The nanobody covered a mixed surface on adenylate kinase from Sulfurisphaera tokodaii: a helix bearing charged and small polar side chains, the β-strand beside it, and a second helix presenting a tyrosine and a pair of methionines, with a third helix at the rim. All structures here were computed, and every gain, loss or tie is likewise a computational estimate rather than a measurement.

Target sequence: MKIGIVTGIPGVGKTTVLSKVKEILEEKKINNKIVNYGDYMLMTAMKLGYVNNRDEMRKLPVEKQKQLQIEAARGIANEAKEGGDGLLFIDTHAVIRTPSGYLPGLPKYVIEEINPRVIFLLEADPKVILDRQKRDTSRSRSDYSDERIISETINFARYAAMASAVLVGATVKIVINVEGDPAVAANEIINSML

Starting nanobody: QVQLQESGGGLVQPGGSLRLSCAASGFTDTLTFLNWVRQAPGEGREWVSSIFLPFGVTYYADSVKGRFTIARDNVKNTLYLLMDSLKSDDTAVYYCARSLTLATDDDDGFDSWGQGTQVTVSS

Here is the predicted structure of the unmutated complex.
Amino acid sequence: MKIGIVTGIPGVGKTTVLSKVKEILEEKKINNKIVNYGDYMLMTAMKLGYVNNRDEMRKLPVEKQKQLQIEAARGIANEAKEGGDGLLFIDTHAVIRTPSGYLPGLPKYVIEEINPRVIFLLEADPKVILDRQKRDTSRSRSDYSDERIISETINFARYAAMASAVLVGATVKIVINVEGDPAVAANEIINSML
Amino acid sequence: QVQLQESGGGLVQPGGSLRLSCAASGFTDTLTFLNWVRQAPGEGREWVSSIFLPFGVTYYADSVKGRFTIARDNVKNTLYLLMDSLKSDDTAVYYCARSLTLATDDDDGFDSWGQGTQVTVSS
Repeated sequence: MKIGIVTGIPGVGKTTVLSKVKEILEEKKINNKIVNYGDYMLMTAMKLGYVNNRDEMRKLPVEKQKQLQIEAARGIANEAKEGGDGLLFIDTHAVIRTPSGYLPGLPKYVIEEINPRVIFLLEADPKVILDRQKRDTSRSRSDYSDERIISETINFARYAAMASAVLVGATVKIVINVEGDPAVAANEIINSML
Repeated sequence: QVQLQESGGGLVQPGGSLRLSCAASGFTDTLTFLNWVRQAPGEGREWVSSIFLPFGVTYYADSVKGRFTIARDNVKNTLYLLMDSLKSDDTAVYYCARSLTLATDDDDGFDSWGQGTQVTVSS
């Protein structure tokens, strides 16, 4: 299967766009898989008996977390290899904002195992993203408190995606999520992979 | 097209047992989650249990852990929920649902739903 990575900061509408991608591919009868990278990591860690939940995974030693990232990347790449013709999309992040700085989401030891064709940067107006994050009461708001931080994170996601793409010769594509019309972004993602 | 059909609900006494079934058809992507979600009268939806199809890894809400068991029969393409030690607050409509993501977070990325089956725990 051809591998595409779909990235976007929280509040961009990535889940809605990926649900639309799945719907369109199923309607067209195109063989497809869509997987969240963090969920695949967690399921791998649980299968191996390392953890029972996501909180335990976050507390693992850094070396073990790196090992799980590599194992998850290899597992997803094998799913693509065994899946025949079709499209596999990985739902993940190009960059993670932490109190100590920006952490790359697709470091060399991950991106080389995945070997994607395209890294998609799903983007929207920073004001729209901020408004959506303010309505979402399920998350901490300390990381995304204003439009300047959102704009900065978008820029660092672009820098990190391009740095990862250089390592494997992938294309980086910015895709705009149109408010109220996720099909626009979904079709652009699909068409870039066909 | 994805189709999910629940069955096996009914009336049971506290401490009793029940097995729910979900016939699943029409999806080719095995890199997904199948879930049980319940909704008590006048309440929001509550995630109950998940199975990750590639590995068969199971995951449970704290409220049901140790009492409920999620299982899958790949030959029949059927999802089960074995419910033991039932309590009155387990009374709800139980739904079978597909998700792209693990549904234990506050975001409920469910993209396919069954009609639901009623479970009533009453003396």

Numbering runs sequentially along each chain, without an antibody scheme. In the starting model, CDR1 laid L31 against the strand and paired D29 with target K22. Binder F33 and the CDR2 residues F52, F55, V57 and Y59 gathered around the helix carrying target Y40, M43 and M46. From CDR3, L100 rested on target L18 and K22, and R98 formed a salt bridge with target E26. Each step made one mutation in the parent sequence, meaning the best design up to that point.

## Step 1: L102→A

In CDR3, L102 hydrogen-bonded to target D39 through its backbone. Trimmed to alanine, the design ranked lower and was set aside. The backbone bond survived and A102 packed against D39, but binder Y59 shifted from target M46 and N53 to M43. The leucine may have helped seat the neighbouring loops.

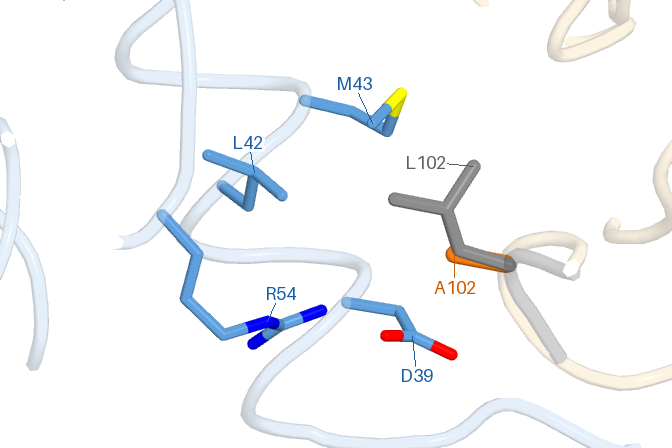
L102→A, with the old side chain in gray, the new one in orange, and target D39, L42, M43 and R54 in blue. Each close-up shows one of several predicted models, with close polar atoms joined by dashes; some don't hold up in repeat predictions, and the text doesn't count them.

## Step 2: F55→W

The CDR2 residue F55 lay across target Y40, M43, T44 and K47. Tryptophan came out slightly ahead in the prediction and entered the parent sequence. It touched the same residues, while binder Y59 gained a hydrogen bond to the backbone of target R54. The broader ring probably covered this largely nonpolar patch a little more fully.

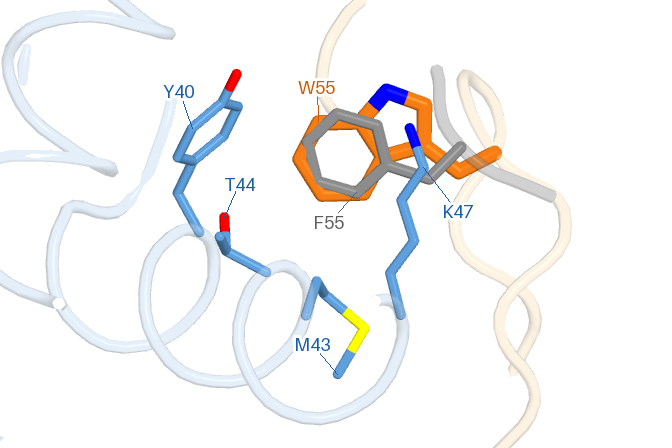
F55→W beside target Y40, M43, T44 and K47.

## Step 3: T101→H

T101 of CDR3 sat against target N36. Histidine brought a slight predicted loss, so threonine stayed. H101 kept that contact and hydrogen-bonded to target D91, and binder D107 paired with target R139. However, binder L100 left target L18 and I34, and binder Y59 lost its hydrogen bond. The new polar contacts apparently did not repay the disturbed packing.

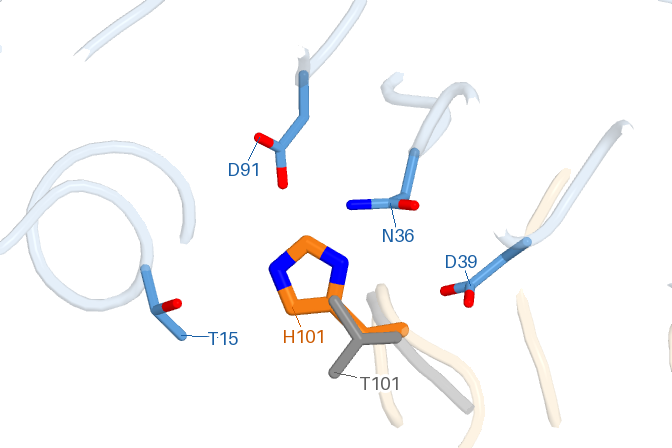
T101→H with target T15, N36, D39 and D91.

## Step 4: F110→Y

F110, also in CDR3, had no consistent contact with the target. The tyrosine variant ranked about level with the parent sequence and was not kept. It found no steady partner either, so the added hydroxyl presumably had nothing to contribute.

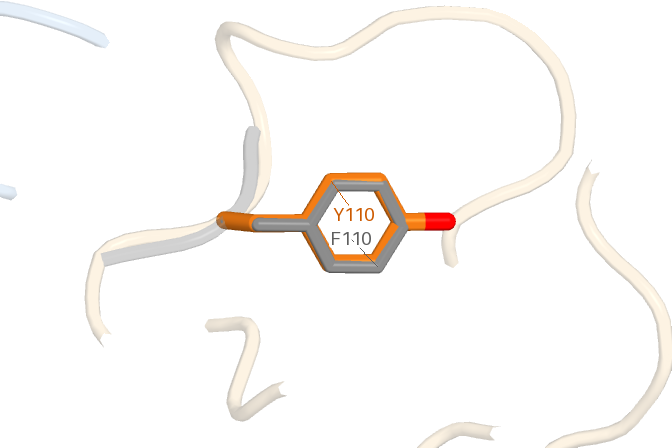
F110→Y, with no target residue near enough to draw.

## Step 5: D108→H

The CDR3 aspartate D108 hydrogen-bonded to target T16. Histidine left the prediction essentially unchanged and was not adopted. H108 only grazed target T15. Nearby, binder D107 met target R141, but binder D105 and D107 also approached like charges at target D39 and D136. The bond to T16 seemed dispensable.

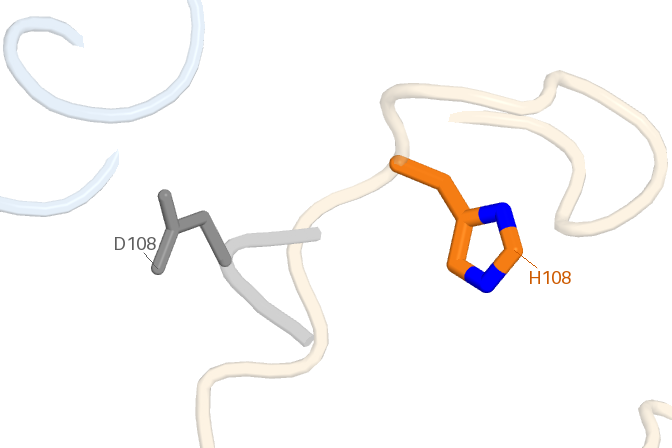
D108→H, with the old binder laid onto the new pose and no target residue close enough to show.

## Step 6: W55→V

Valine replaced the tryptophan that spanned target Y40, M43, T44 and K47. The predicted loss was large, and W55 remained. V55 packed only on M43, with a backbone hydrogen bond to K47, and binder Y59 lost its hold on target N53 and R54. A short, β-branched side chain probably could not reach across the patch, and contacts gained in the other loops did not compensate.

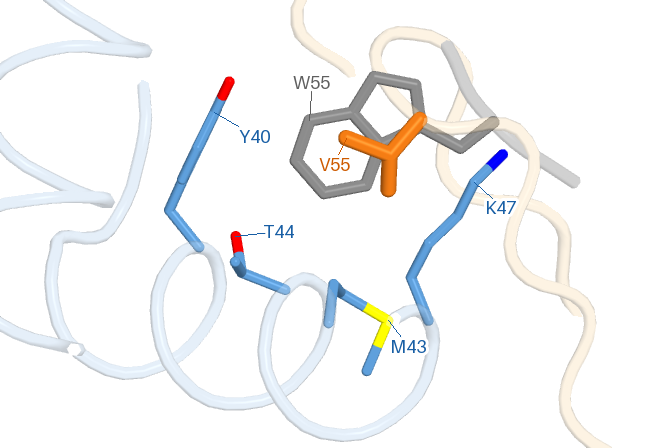
W55→V against target Y40, M43, T44 and K47.

## Step 7: D105→E

D105 in CDR3 leaned on target S138. Lengthening it to glutamate gave neither a predicted gain nor a loss, and the parent sequence stood. E105 hydrogen-bonded to S138, while binder D106 gained a hydrogen bond to target T15 and a salt bridge to target R141. Such contacts may do little more than replace interactions with water.

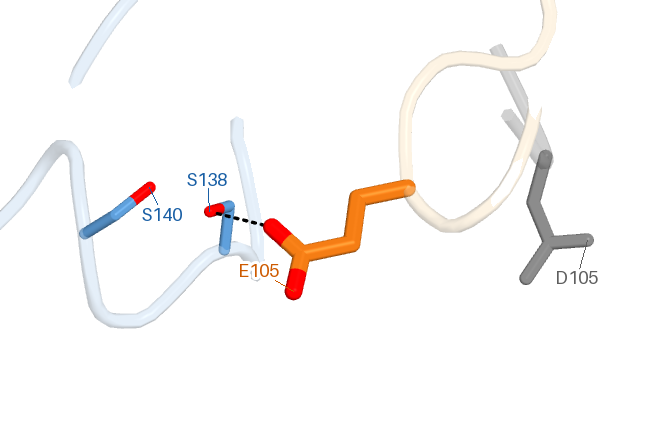
D105→E near target S138 and S140, with the old binder superposed on the new pose.

## Step 8: D108→R

This mutation reversed the charge of the aspartate bonded to target T16. The design ranked much as before and was not carried forward. R108 had no stable partner, binder Y59 lost its hydrogen bond, and binder D105 and D107 found target R54 and T15, respectively. This acidic stretch appeared able to trade polar partners cheaply.

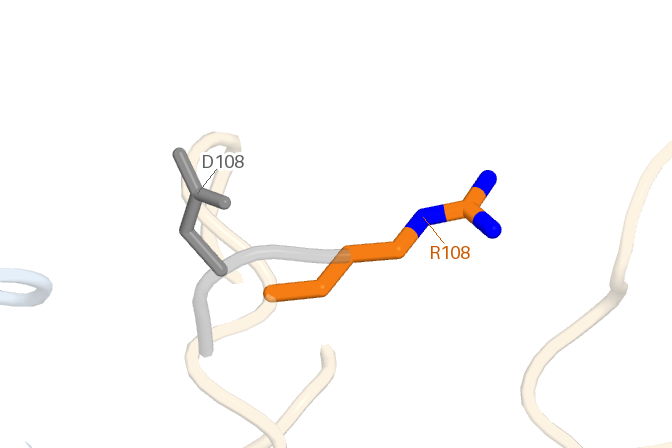
D108→R, with the old binder laid onto the new pose and no target residue within drawing range.

## Step 9: L31→V

L31 of CDR1 nestled among target K33, V35, Y40 and E79. Valine came out far behind in the prediction and was dropped. The complex could no longer be placed reliably, leaving no new contacts to interpret. Valine is still hydrophobic, so the likely problem was its shorter reach or its branching next to the backbone.

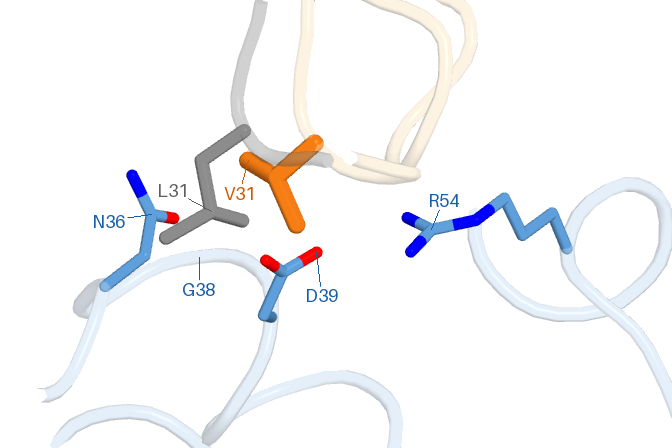
L31→V, with the old binder superposed on the new pose and target N36, G38, D39 and R54 drawn.

## Step 10: D111→V

Near the end of CDR3, D111 only brushed target S19 and K22. With valine the design ranked higher and became the parent sequence. V111 packed against both residues, although binder T101 lost contact with target N36. An aspartate near a lysine looks attractive, but this one had formed no salt bridge. A compact nonpolar group probably suited the lysine's aliphatic stem better and cost less to remove from water.

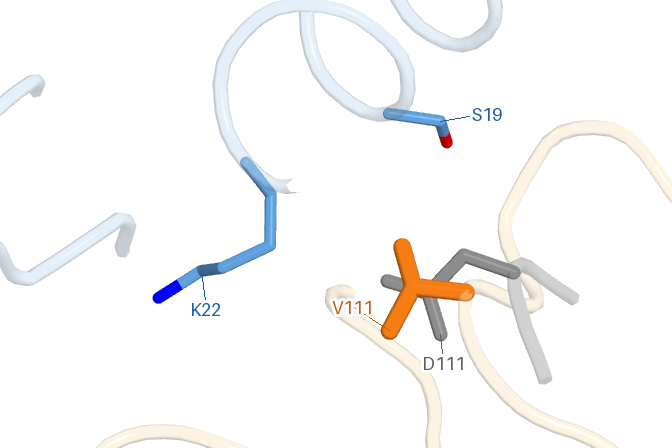
D111→V beside target S19 and K22.

## Step 11: W55→Q

W55, still covering target Y40, M43, T44 and K47, was exchanged for glutamine. The variant ranked slightly lower, so tryptophan was retained. Q55 gave up Y40 and T44 but packed on M43 and K47, with a backbone hydrogen bond to the latter. Set beside the valine result, this suggested that reach mattered most here, with a broad ring adding a little.

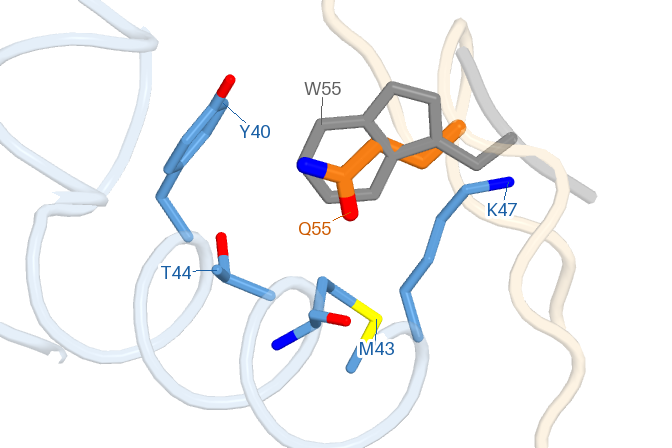
W55→Q with target Y40, M43, T44 and K47.

## Step 12: G109→T

G109 in CDR3 made only glancing contact with target T15 and S19. Threonine came out about even in the prediction and was not kept. It packed against both, and binder L102 settled onto target D39. The added contacts did not explain the flat result.

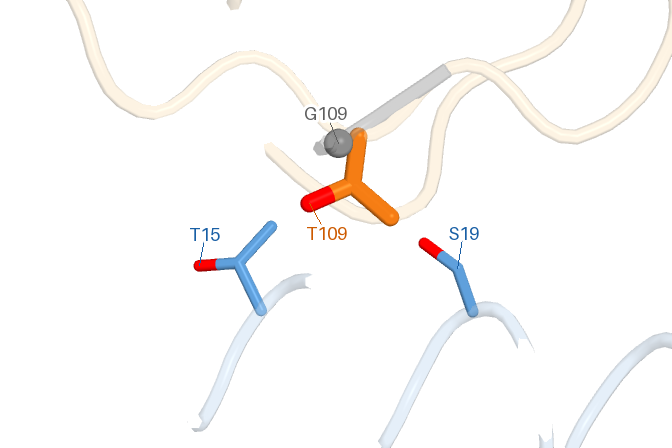
G109→T next to target T15 and S19.

## Step 13: D108→G

In the current parent sequence, D108 rested against target T15. Removing its side chain made no appreciable difference to the ranking, and the aspartate stayed. G108 had no lasting contact, while binder T101 regained target N36. With histidine, arginine and glycine all tolerated, this side chain seemed to carry little of the interface.

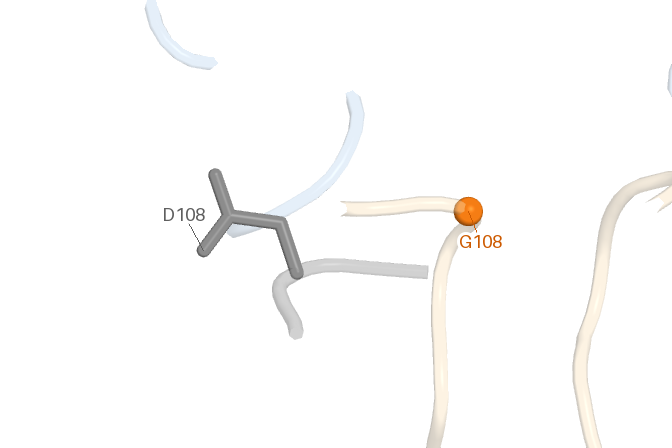
D108→G, with the old binder overlaid on the new pose and no target residue near enough to appear.

## Step 14: L31→N

Asparagine took the place of the leucine, which now touched target K33, V35 and E79. A large predicted loss followed, and L31 was retained. The model gave no trustworthy binding pose. Asparagine roughly resembles leucine in shape but is polar, so together with valine it implied that the site needed both length and nonpolar character.

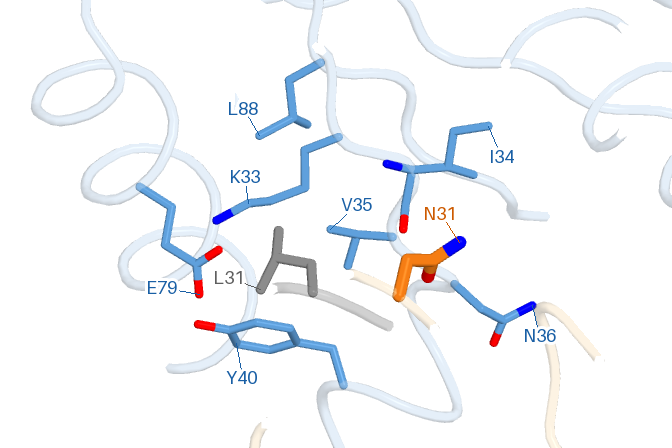
L31→N among target K33, I34, V35, N36, Y40, E79 and L88.

## Step 15: V111→W

V111 lay against target S19 and K22. Enlarged to tryptophan, it came out behind in the prediction, and valine stayed. W111 kept those contacts, reached target E23 and hydrogen-bonded to target E26. Meanwhile binder L100 lost K22, and binder D29 left target K33 and approached the like charge of E26. The bulky ring probably won its contacts at its neighbours' expense.

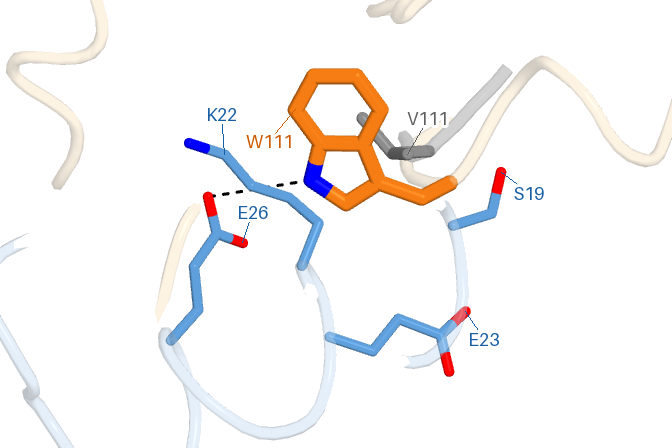
V111→W with target S19, K22, E23 and E26.

## Step 16: P54→R

P54 in CDR2 had no persistent contact with the target. Arginine produced a predicted gain and joined the parent sequence. The binder's new R54 packed on target E79 and formed salt bridges with both E79 and E82, and binder T101 returned to target N36. A long cationic side chain likely complemented this acidic rim without displacing the existing packing.

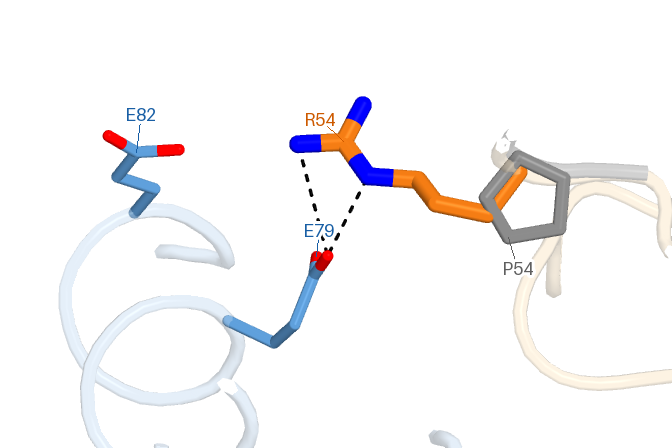
P54→R beside target E79 and E82.

## Step 17: L100→I

L100 of CDR3 was tucked against target L18, K22 and I34. Its isomer ranked about the same and was not adopted. I100 held the same partners, suggesting that either hydrophobic shape fitted. Elsewhere, binder R54 lost its salt bridge to target E82 at no evident net cost.

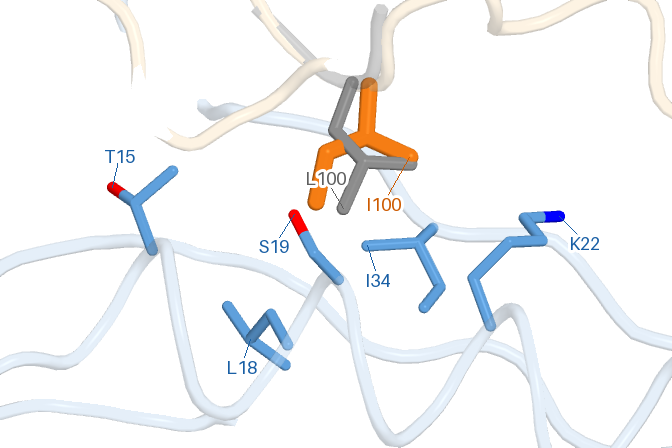
L100→I among target T15, L18, S19, K22 and I34.

## Step 18: F27→H

F27 in CDR1 just skimmed target E26. The prediction hardly moved with histidine, and the parent sequence was left alone. H27 made no steady contact, as might be expected of a peripheral position. Binder R54 lost its packing on target E79 and its bridge to E82, again hinting that the E82 pairing was not essential.

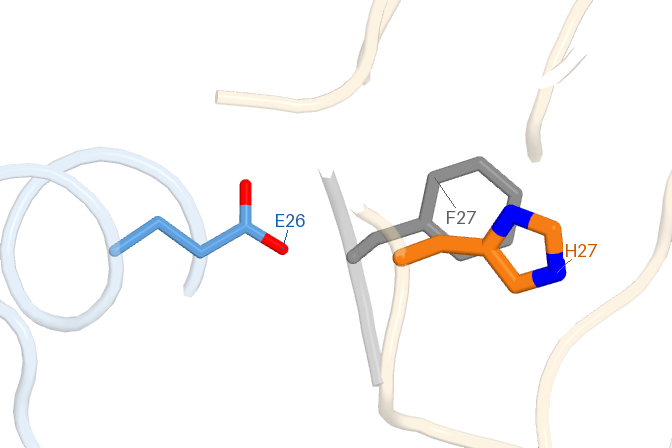
F27→H near target E26.

## The resulting design

The best design of the series carried F55→W, D111→V and P54→R. It ranked far higher than the start, and its interface was predicted with confidence.

Final nanobody: QVQLQESGGGLVQPGGSLRLSCAASGFTDTLTFLNWVRQAPGEGREWVSSIFLRWGVTYYADSVKGRFTIARDNVKNTLYLLMDSLKSDDTAVYYCARSLTLATDDDDGFVSWGQGTQVTVSS

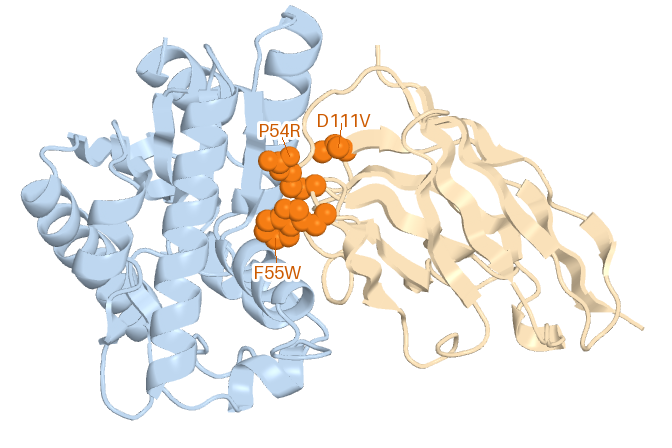
The whole final complex, with the target in pale blue, the binder in pale orange and the side chains that differ from the start as orange spheres.

## What this target wants from a binder

The predictions favored leucine at binder position 31, against target K33, V35 and E79, and a long side chain at 55, preferably tryptophan, across the patch around target M43. They also favored a compact nonpolar residue at 111, beside target S19, and arginine at 54, facing the target's acidic E79 and E82. Leucine and isoleucine served about equally at 100, while leucine was preferred to alanine at 102, and threonine narrowly to histidine at 101.

Binder F33, F52, V57 and Y59 supplied further packing on the methionine-bearing helix, and D29 and R98 supplied salt bridges. None was mutated, so their importance rested on the modelled contacts alone. The mutations tried at 27, 105 and 108 to 110 made little difference, even when they added contacts.

On these predictions, the changes to avoid were a shorter or polar residue at 31, a short branched one at 55, and extra bulk at 101 or 111, where new hydrogen bonds came with a loss of packing by binder L100.